Q: The target is a helix-turn-helix domain-containing protein from Actinomycetes, possibly just one domain of it: MSTRFLTIADVAEQLQLSAQAVRALIRTGDLPAIQVGARKLWRIEDQALEDYIQRQLASTRAMVAAGWGEDEEP

The starting binder is a nanobody: EVKLVESGGGLVQPGGSLRLSCAASGFTLSGYLVGWYRQTPGKQRDLVADILFNGRTHYGDSVKGRFTISRDNTKNTVYLQMNSLKPEDTAVYYCAAIEVFGAKHGYWGQGTQVTVSS

Where do the two meet?

A: Mostly along the target's helix from Glu50 to Ala65, the loop after it, and a neighbouring patch from Gln14 to Leu17. Numbering is sequential along each chain, with no antibody scheme. All structures and outcomes here come from comparing computed models, and none is measured.

In the binder's CDR3, Phe101 lies among target Leu15, Leu17, Tyr52, Ile53 and Gln56, while Ile98, Val100 and Lys104 line the helix. In CDR2, Phe53 covers target Gln14 to Gln16, and Asp50 and Arg56 form salt bridges with target Arg61 and Glu50, respectively. Binder Leu33 and Leu52 meet target Leu57, and framework residues Tyr37 and Trp108 meet target Val64.

Q: Taking the best design so far as the parent each time, what does Tyr107→Arg in CDR3 do?

A: It gives a predicted gain, and this mutant becomes the parent. Tyr107 has no consistent partner, arginine only grazes target Trp68, and binder Leu52 eases off target Leu57. The contacts do not explain the gain.

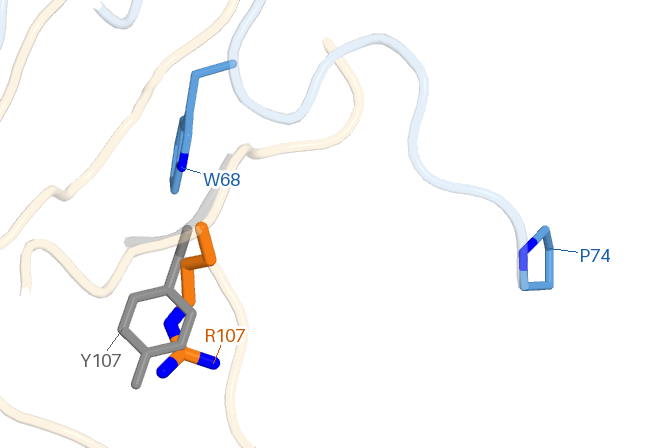
Tyr107→Arg near target Trp68 and Pro74, with the old side chain gray, the new one orange and target residues blue. Dashes in these pictures mark polar contacts in a single prediction; the text follows the consensus of the predictions, so the two can differ.

Q: What about Gly106→Lys/Arg107→Gly?

A: The mutant ranks lower. Lys106 rests against target Trp68 and Gly69, where glycine offered little, but position 107 loses its light touch on Trp68. The framework also gives up contacts, from Arg45 to target Glu70 and from Trp108 to target Trp68, which may outweigh the new packing.

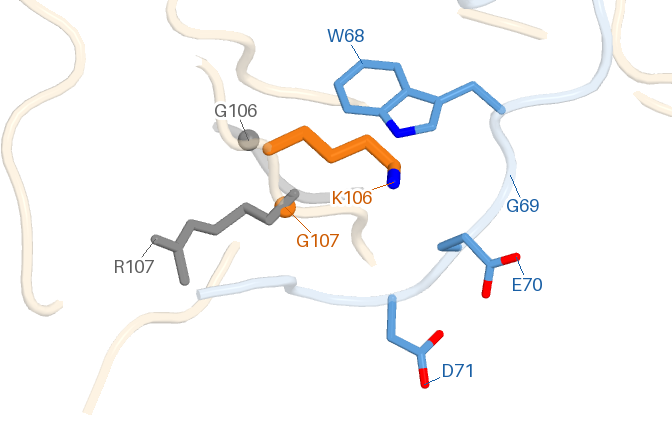
Gly106→Lys/Arg107→Gly beside target Trp68, Gly69, Glu70 and Asp71.

Q: And Ile98→Tyr/Phe101→Trp/Lys104→Leu, all in CDR3?

A: That is a large predicted loss, with no reliable model of the complex. In the parent, Ile98 fits against target Thr60 and Trp68, Phe101 fills its pocket, and Lys104 hydrogen-bonds to target Gln56 and Thr60. Bigger rings may crowd these sites, and a leucine side chain cannot make those bonds, but the effects cannot be separated.

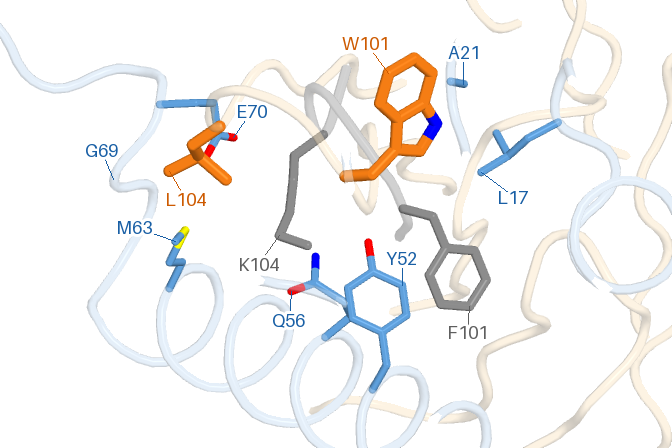
Phe101→Trp and Lys104→Leu, with target residues including Leu17, Tyr52, Gln56 and Met63.

Q: How does Phe101→His fare alone?

A: Predicted binding is reduced. Histidine keeps target Leu15, Leu17 and Tyr52 and adds a hydrogen bond to that tyrosine, but lets go of target Ile53 and Gln56. Binder Val100 also leaves target Leu57. This mostly hydrophobic pocket seems to value a nonpolar ring that fills it over an extra polar bond.

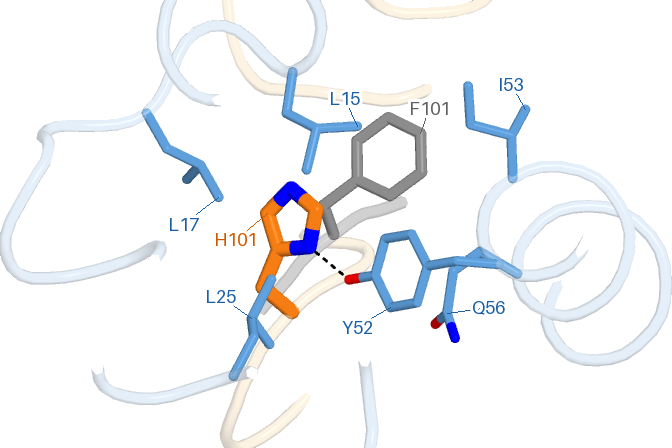
Phe101→His among target Leu15, Leu17, Tyr52, Ile53 and Gln56.

Q: What happens with Phe53→Pro/Lys104→Arg?

A: It ranks far lower. Phe53 lies against target Leu15 and Gln16, whereas proline only skims Gln14 and Gln16 and may also distort CDR2. Arg104 keeps the hydrogen bond to target Gln56, but trades target Thr60 for Ser59 and leaves Met63. Either substitution could be responsible.

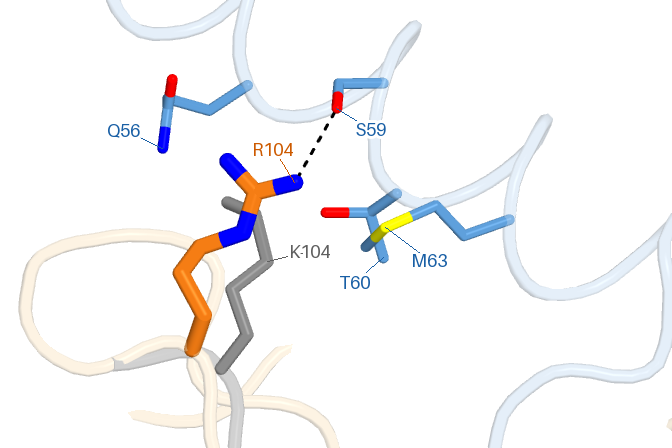
Lys104→Arg beside target Gln56, Ser59, Thr60 and Met63.

Q: And Leu52→Asn/Phe53→Trp/Lys104→Trp?

A: This is predicted to be strongly deleterious, and the binder cannot be placed with confidence. Leu52 hardly reaches target Leu57 in the parent, but the other two positions are well engaged. The tryptophans may be too bulky, and one replaces the amine that bonds to target Gln56 and Thr60.

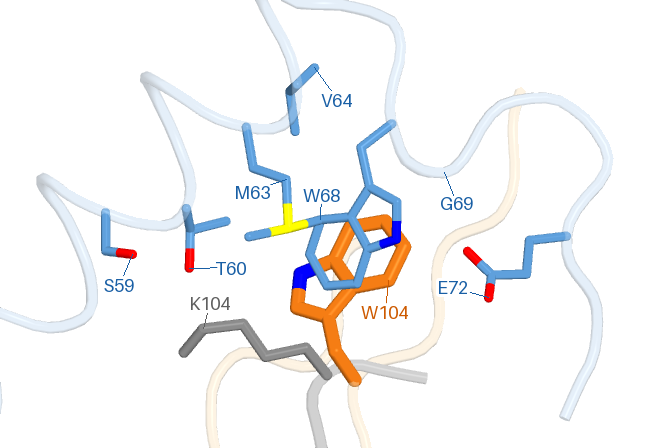
Lys104→Trp with target residues including Thr60, Met63, Val64 and Trp68.

Q: What does Arg56→Lys/Val100→Asn do?

A: Predicted binding is sharply reduced, again without a trustworthy pose. Lysine keeps the charge, but may not reproduce arginine's salt bridge with target Glu50. Asparagine puts a polar amide where valine touched target Gln56 and Leu57. Both are plausible costs.

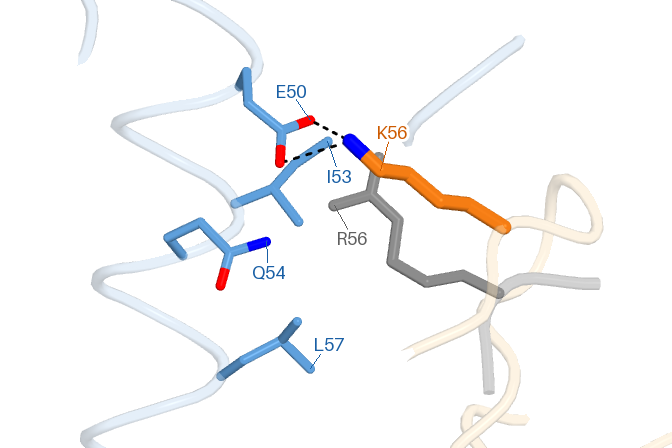
Arg56→Lys near target Glu50, Ile53, Gln54 and Leu57.

Q: How about Phe53→Val/Phe101→Tyr?

A: The pair is predicted to be very harmful, leaving the new contacts uncertain. Valine offers less surface to target Leu15 and Gln16, and tyrosine adds a hydroxyl that the pocket around Phe101 may not accommodate.

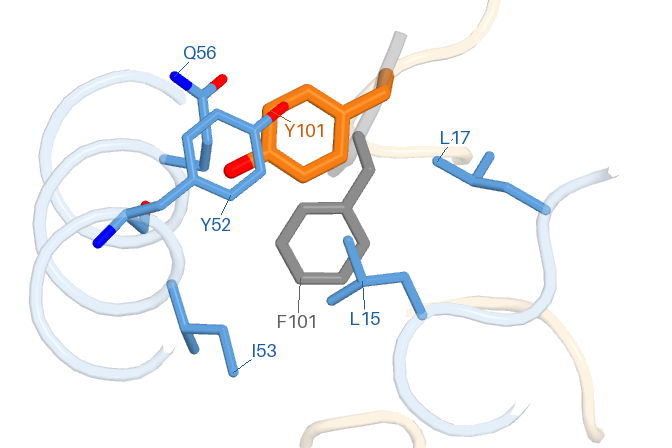
Phe101→Tyr laid onto the parent's pose, among target Leu15, Leu17, Tyr52, Ile53 and Gln56.

Q: What comes of Arg56→Tyr/Glu99→Arg/Gly106→Ala?

A: It ranks higher, and all three substitutions carry forward. Tyr56 replaces the salt bridge to target Glu50 with a hydrogen bond and lays its ring against target Glu50 and Ile53. Glu99 had no regular partner, but Arg99 hydrogen-bonds to the backbone of target Leu15 and Gln16. The methyl of Ala106 firms up the contact with target Trp68.

Elsewhere, binder Leu52 and Lys104 gain packing while Val100 and Trp108 lose some. Each new side chain adds contact, so none can take sole credit.

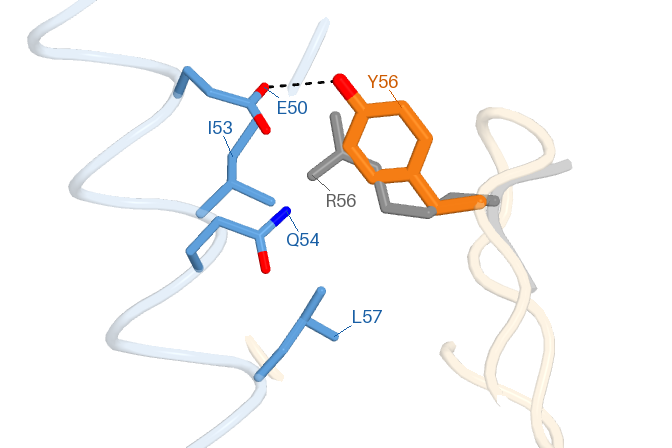
Arg56→Tyr beside target Glu50, Ile53, Gln54 and Leu57.

Q: Does Ser30→Gly in CDR1 matter?

A: It is predicted to be neutral, so the parent stays. Either residue only brushes target Gln16. Binder Arg99 loses its bond to the backbone of target Leu15, at no evident cost.

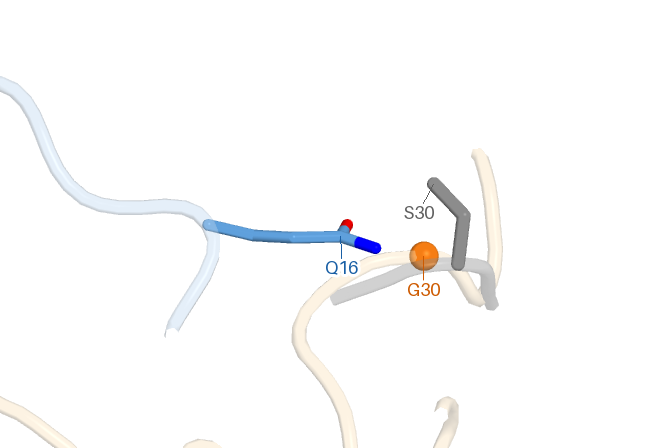
Ser30→Gly near target Gln16.

Q: What about His58→Tyr/Ile98→Tyr?

A: The predicted loss is large. Position 58 in CDR2 leans on target Arg61 either way. Tyr98 touches target Thr60 and Val64 as well as Trp68, the partner of Ile98 in this parent, while binder Lys104 loses its hydrogen bond to target Thr60. The larger ring may crowd the helix, so added contact need not mean a better fit.

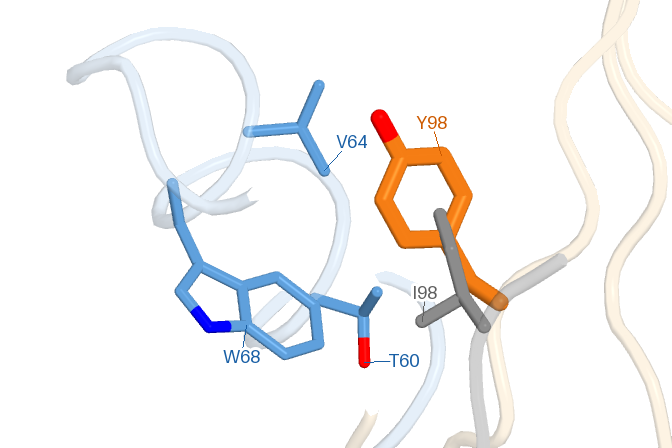
Ile98→Tyr with target Thr60, Val64 and Trp68.

Q: And Gly31→Thr in CDR1?

A: Predicted binding is essentially unchanged. Threonine settles against target Gln16, which glycine scarcely reached, but that seems to add little, and it is not kept.

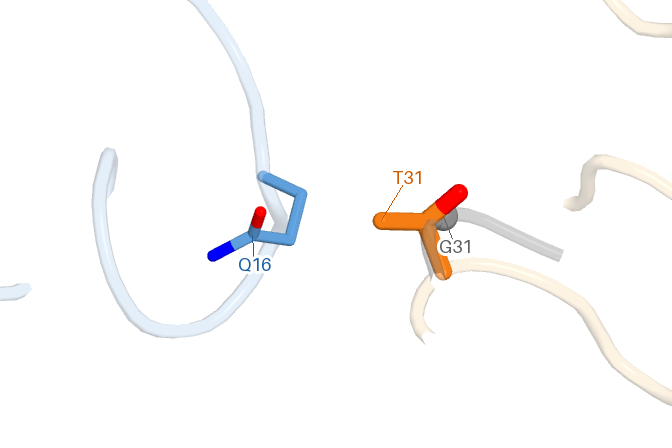
Gly31→Thr next to target Gln16.

Q: How does Gly102→Glu in CDR3 fare?

A: It is predicted to be harmless, with no gain to carry forward. Glutamate makes fuller contact with target Leu17, while binder Arg99 loses its bond to target Leu15 and binder Lys104 leaves target Met63. These shifts may cancel.

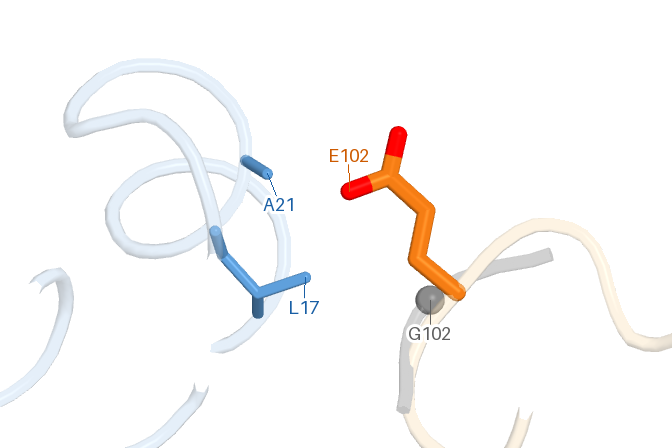
Gly102→Glu near target Leu17 and Ala21.

Q: What does Leu33→Trp/Asp50→Trp/Arg99→Phe do?

A: The mutant ranks far lower and has no dependable pose. It removes the salt bridge to target Arg61 and the bonds to the backbone of target Leu15 and Gln16, and puts a bulky ring where Leu33 met target Leu57. Lost polar pairing and crowding could both contribute.

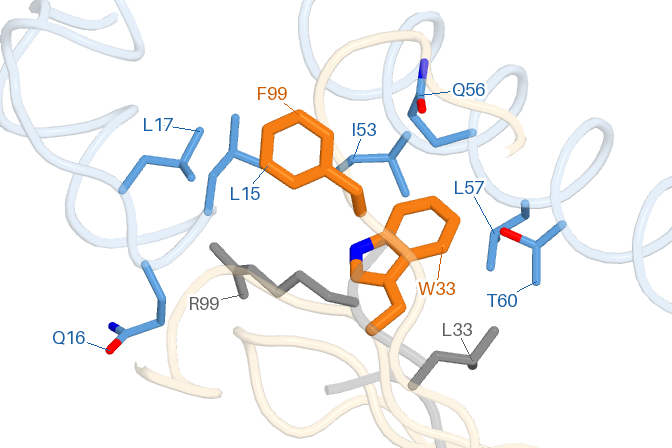
Leu33→Trp and Arg99→Phe, with target residues including Leu15, Gln16, Leu17 and Leu57.

Q: And Asn54→Gly/Arg99→Trp?

A: Predicted binding is improved, making this the parent. Trp99 gives up arginine's hydrogen bonds and spreads its ring over target Gln16 and Leu17. Position 54 has no lasting contact before or after, though glycine might relax the CDR2 turn.

Hydrogen bonds appear from binder Ser30 to target Gln16 and from the binder's Gly102 backbone to target Tyr52. Binder Tyr56 reaches target Leu57, while binder Lys104 loses its bond to target Thr60. The loops may seat better overall, through either substitution or both.

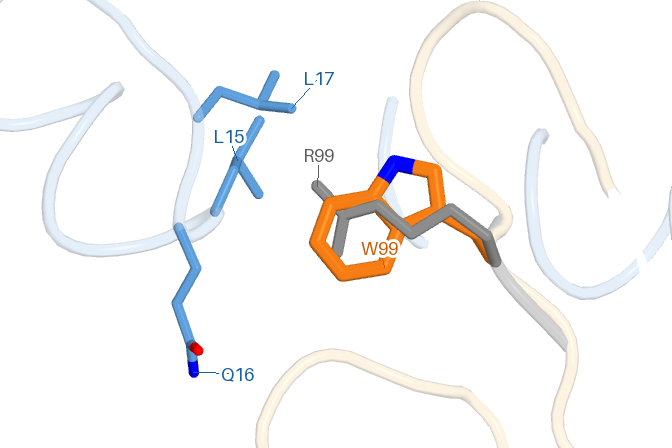
Arg99→Trp beside target Leu15, Gln16 and Leu17.

Q: What happens with Phe53→Asn/Tyr56→Phe in CDR2?

A: It brings a predicted loss. Asn53 abandons target Gln14 and Leu15. Phe56 keeps the tyrosine's packing and adds target Gln54, but has no hydroxyl to bond with target Glu50. The backbone bonds from binder Ser30 and Gly102 also go, and a new one from binder Ala106 to target Glu72 apparently does not compensate.

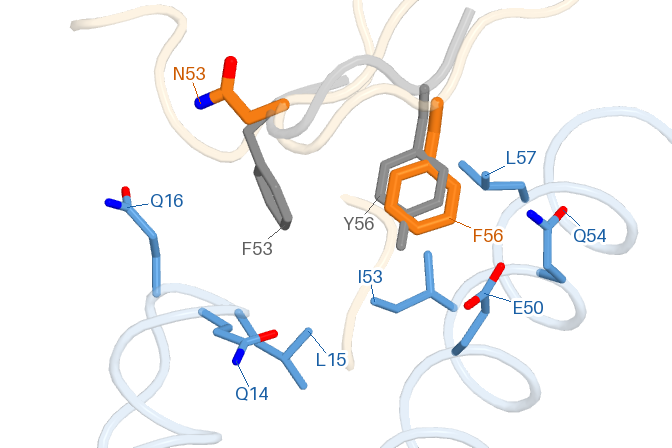
Phe53→Asn/Tyr56→Phe with target residues including Gln14, Leu15, Glu50 and Gln54.

Q: How about Trp99→Tyr alone?

A: That is predicted to be deleterious. Tyrosine just grazes target Leu17, where tryptophan covered both Gln16 and Leu17, and the backbone bonds from binder Ser30 and Gly102 disappear. The broader indole ring probably spans this loop in a way that tyrosine cannot.

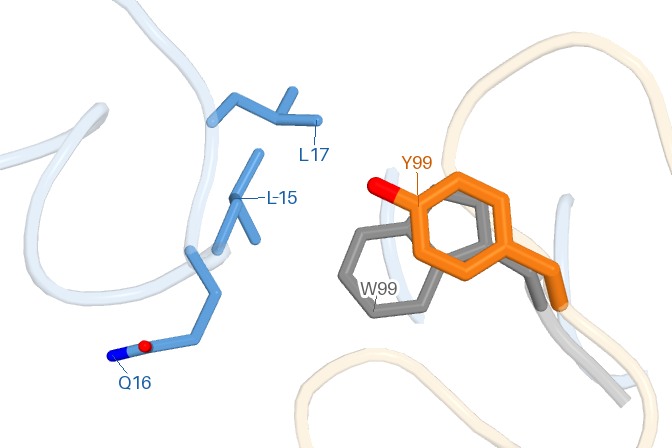
Trp99→Tyr near target Leu15, Gln16 and Leu17.

Q: And Tyr56→Arg/His58→Tyr/Arg107→Tyr?

A: It ranks about level with the parent, which is retained. Arg56 restores the salt bridge to target Glu50 and still touches target Ile53, Tyr58 stays against target Arg61, and neither residue at 107 holds a contact. This suggests that Ile98→Tyr was the costlier half of the earlier pair with His58→Tyr, although opposing effects could be hidden here.

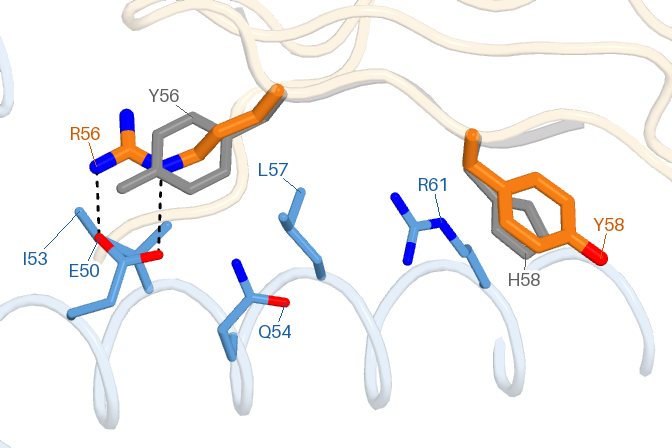
Tyr56→Arg and His58→Tyr beside target Glu50, Ile53, Leu57 and Arg61.

Q: Which design ranks highest overall?

A: The one carrying Asn54→Gly/Arg56→Tyr/Glu99→Trp/Gly106→Ala/Tyr107→Arg. It ranks far above the start, and its interface is predicted with confidence: EVKLVESGGGLVQPGGSLRLSCAASGFTLSGYLVGWYRQTPGKQRDLVADILFGGYTHYGDSVKGRFTISRDNTKNTVYLQMNSLKPEDTAVYYCAAIWVFGAKHARWGQGTQVTVSS

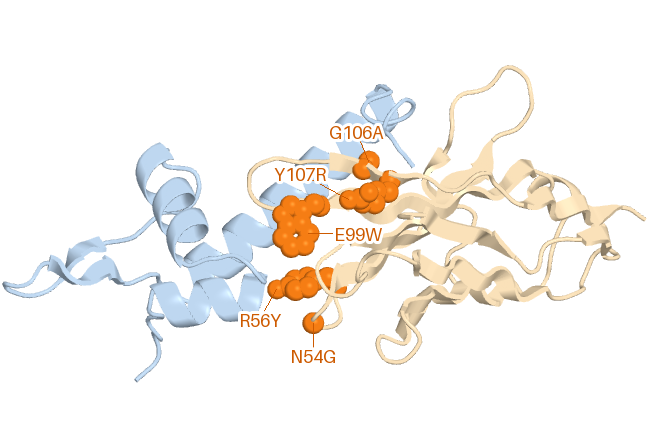
The whole final complex, with the target pale blue, the binder pale orange and side chains that differ from the start as orange spheres.

Q: What does this target want from a binder?

A: The predictions favor well-fitted aromatic rings around target Gln14 to Leu17. Single substitutions give the clearest evidence, with binder Phe101 preferred over histidine and Trp99 over tyrosine. Binder Phe53 probably matters too, since every mutant replacing it ranks lower, though each has other changes.

Along the helix, they favor a residue at binder position 56 that both packs and makes a polar bond to target Glu50, as tyrosine and arginine do. The leading designs keep binder Asp50 paired with target Arg61, binder Lys104 bonded to target Gln56, and aliphatic side chains at binder positions 33, 98 and 100. Binder Tyr37, Ala106 and Trp108 cover the end around target Val64 and Trp68. Arginine at binder position 107 is predicted to be helpful in the starting design, for no clear structural reason.

Binder positions 30, 31 and 102 tolerate the substitutions tried. The predictions argue against shrinking the key rings, and against combinations that put bulky aromatics at binder positions 33, 50, 98 or 104.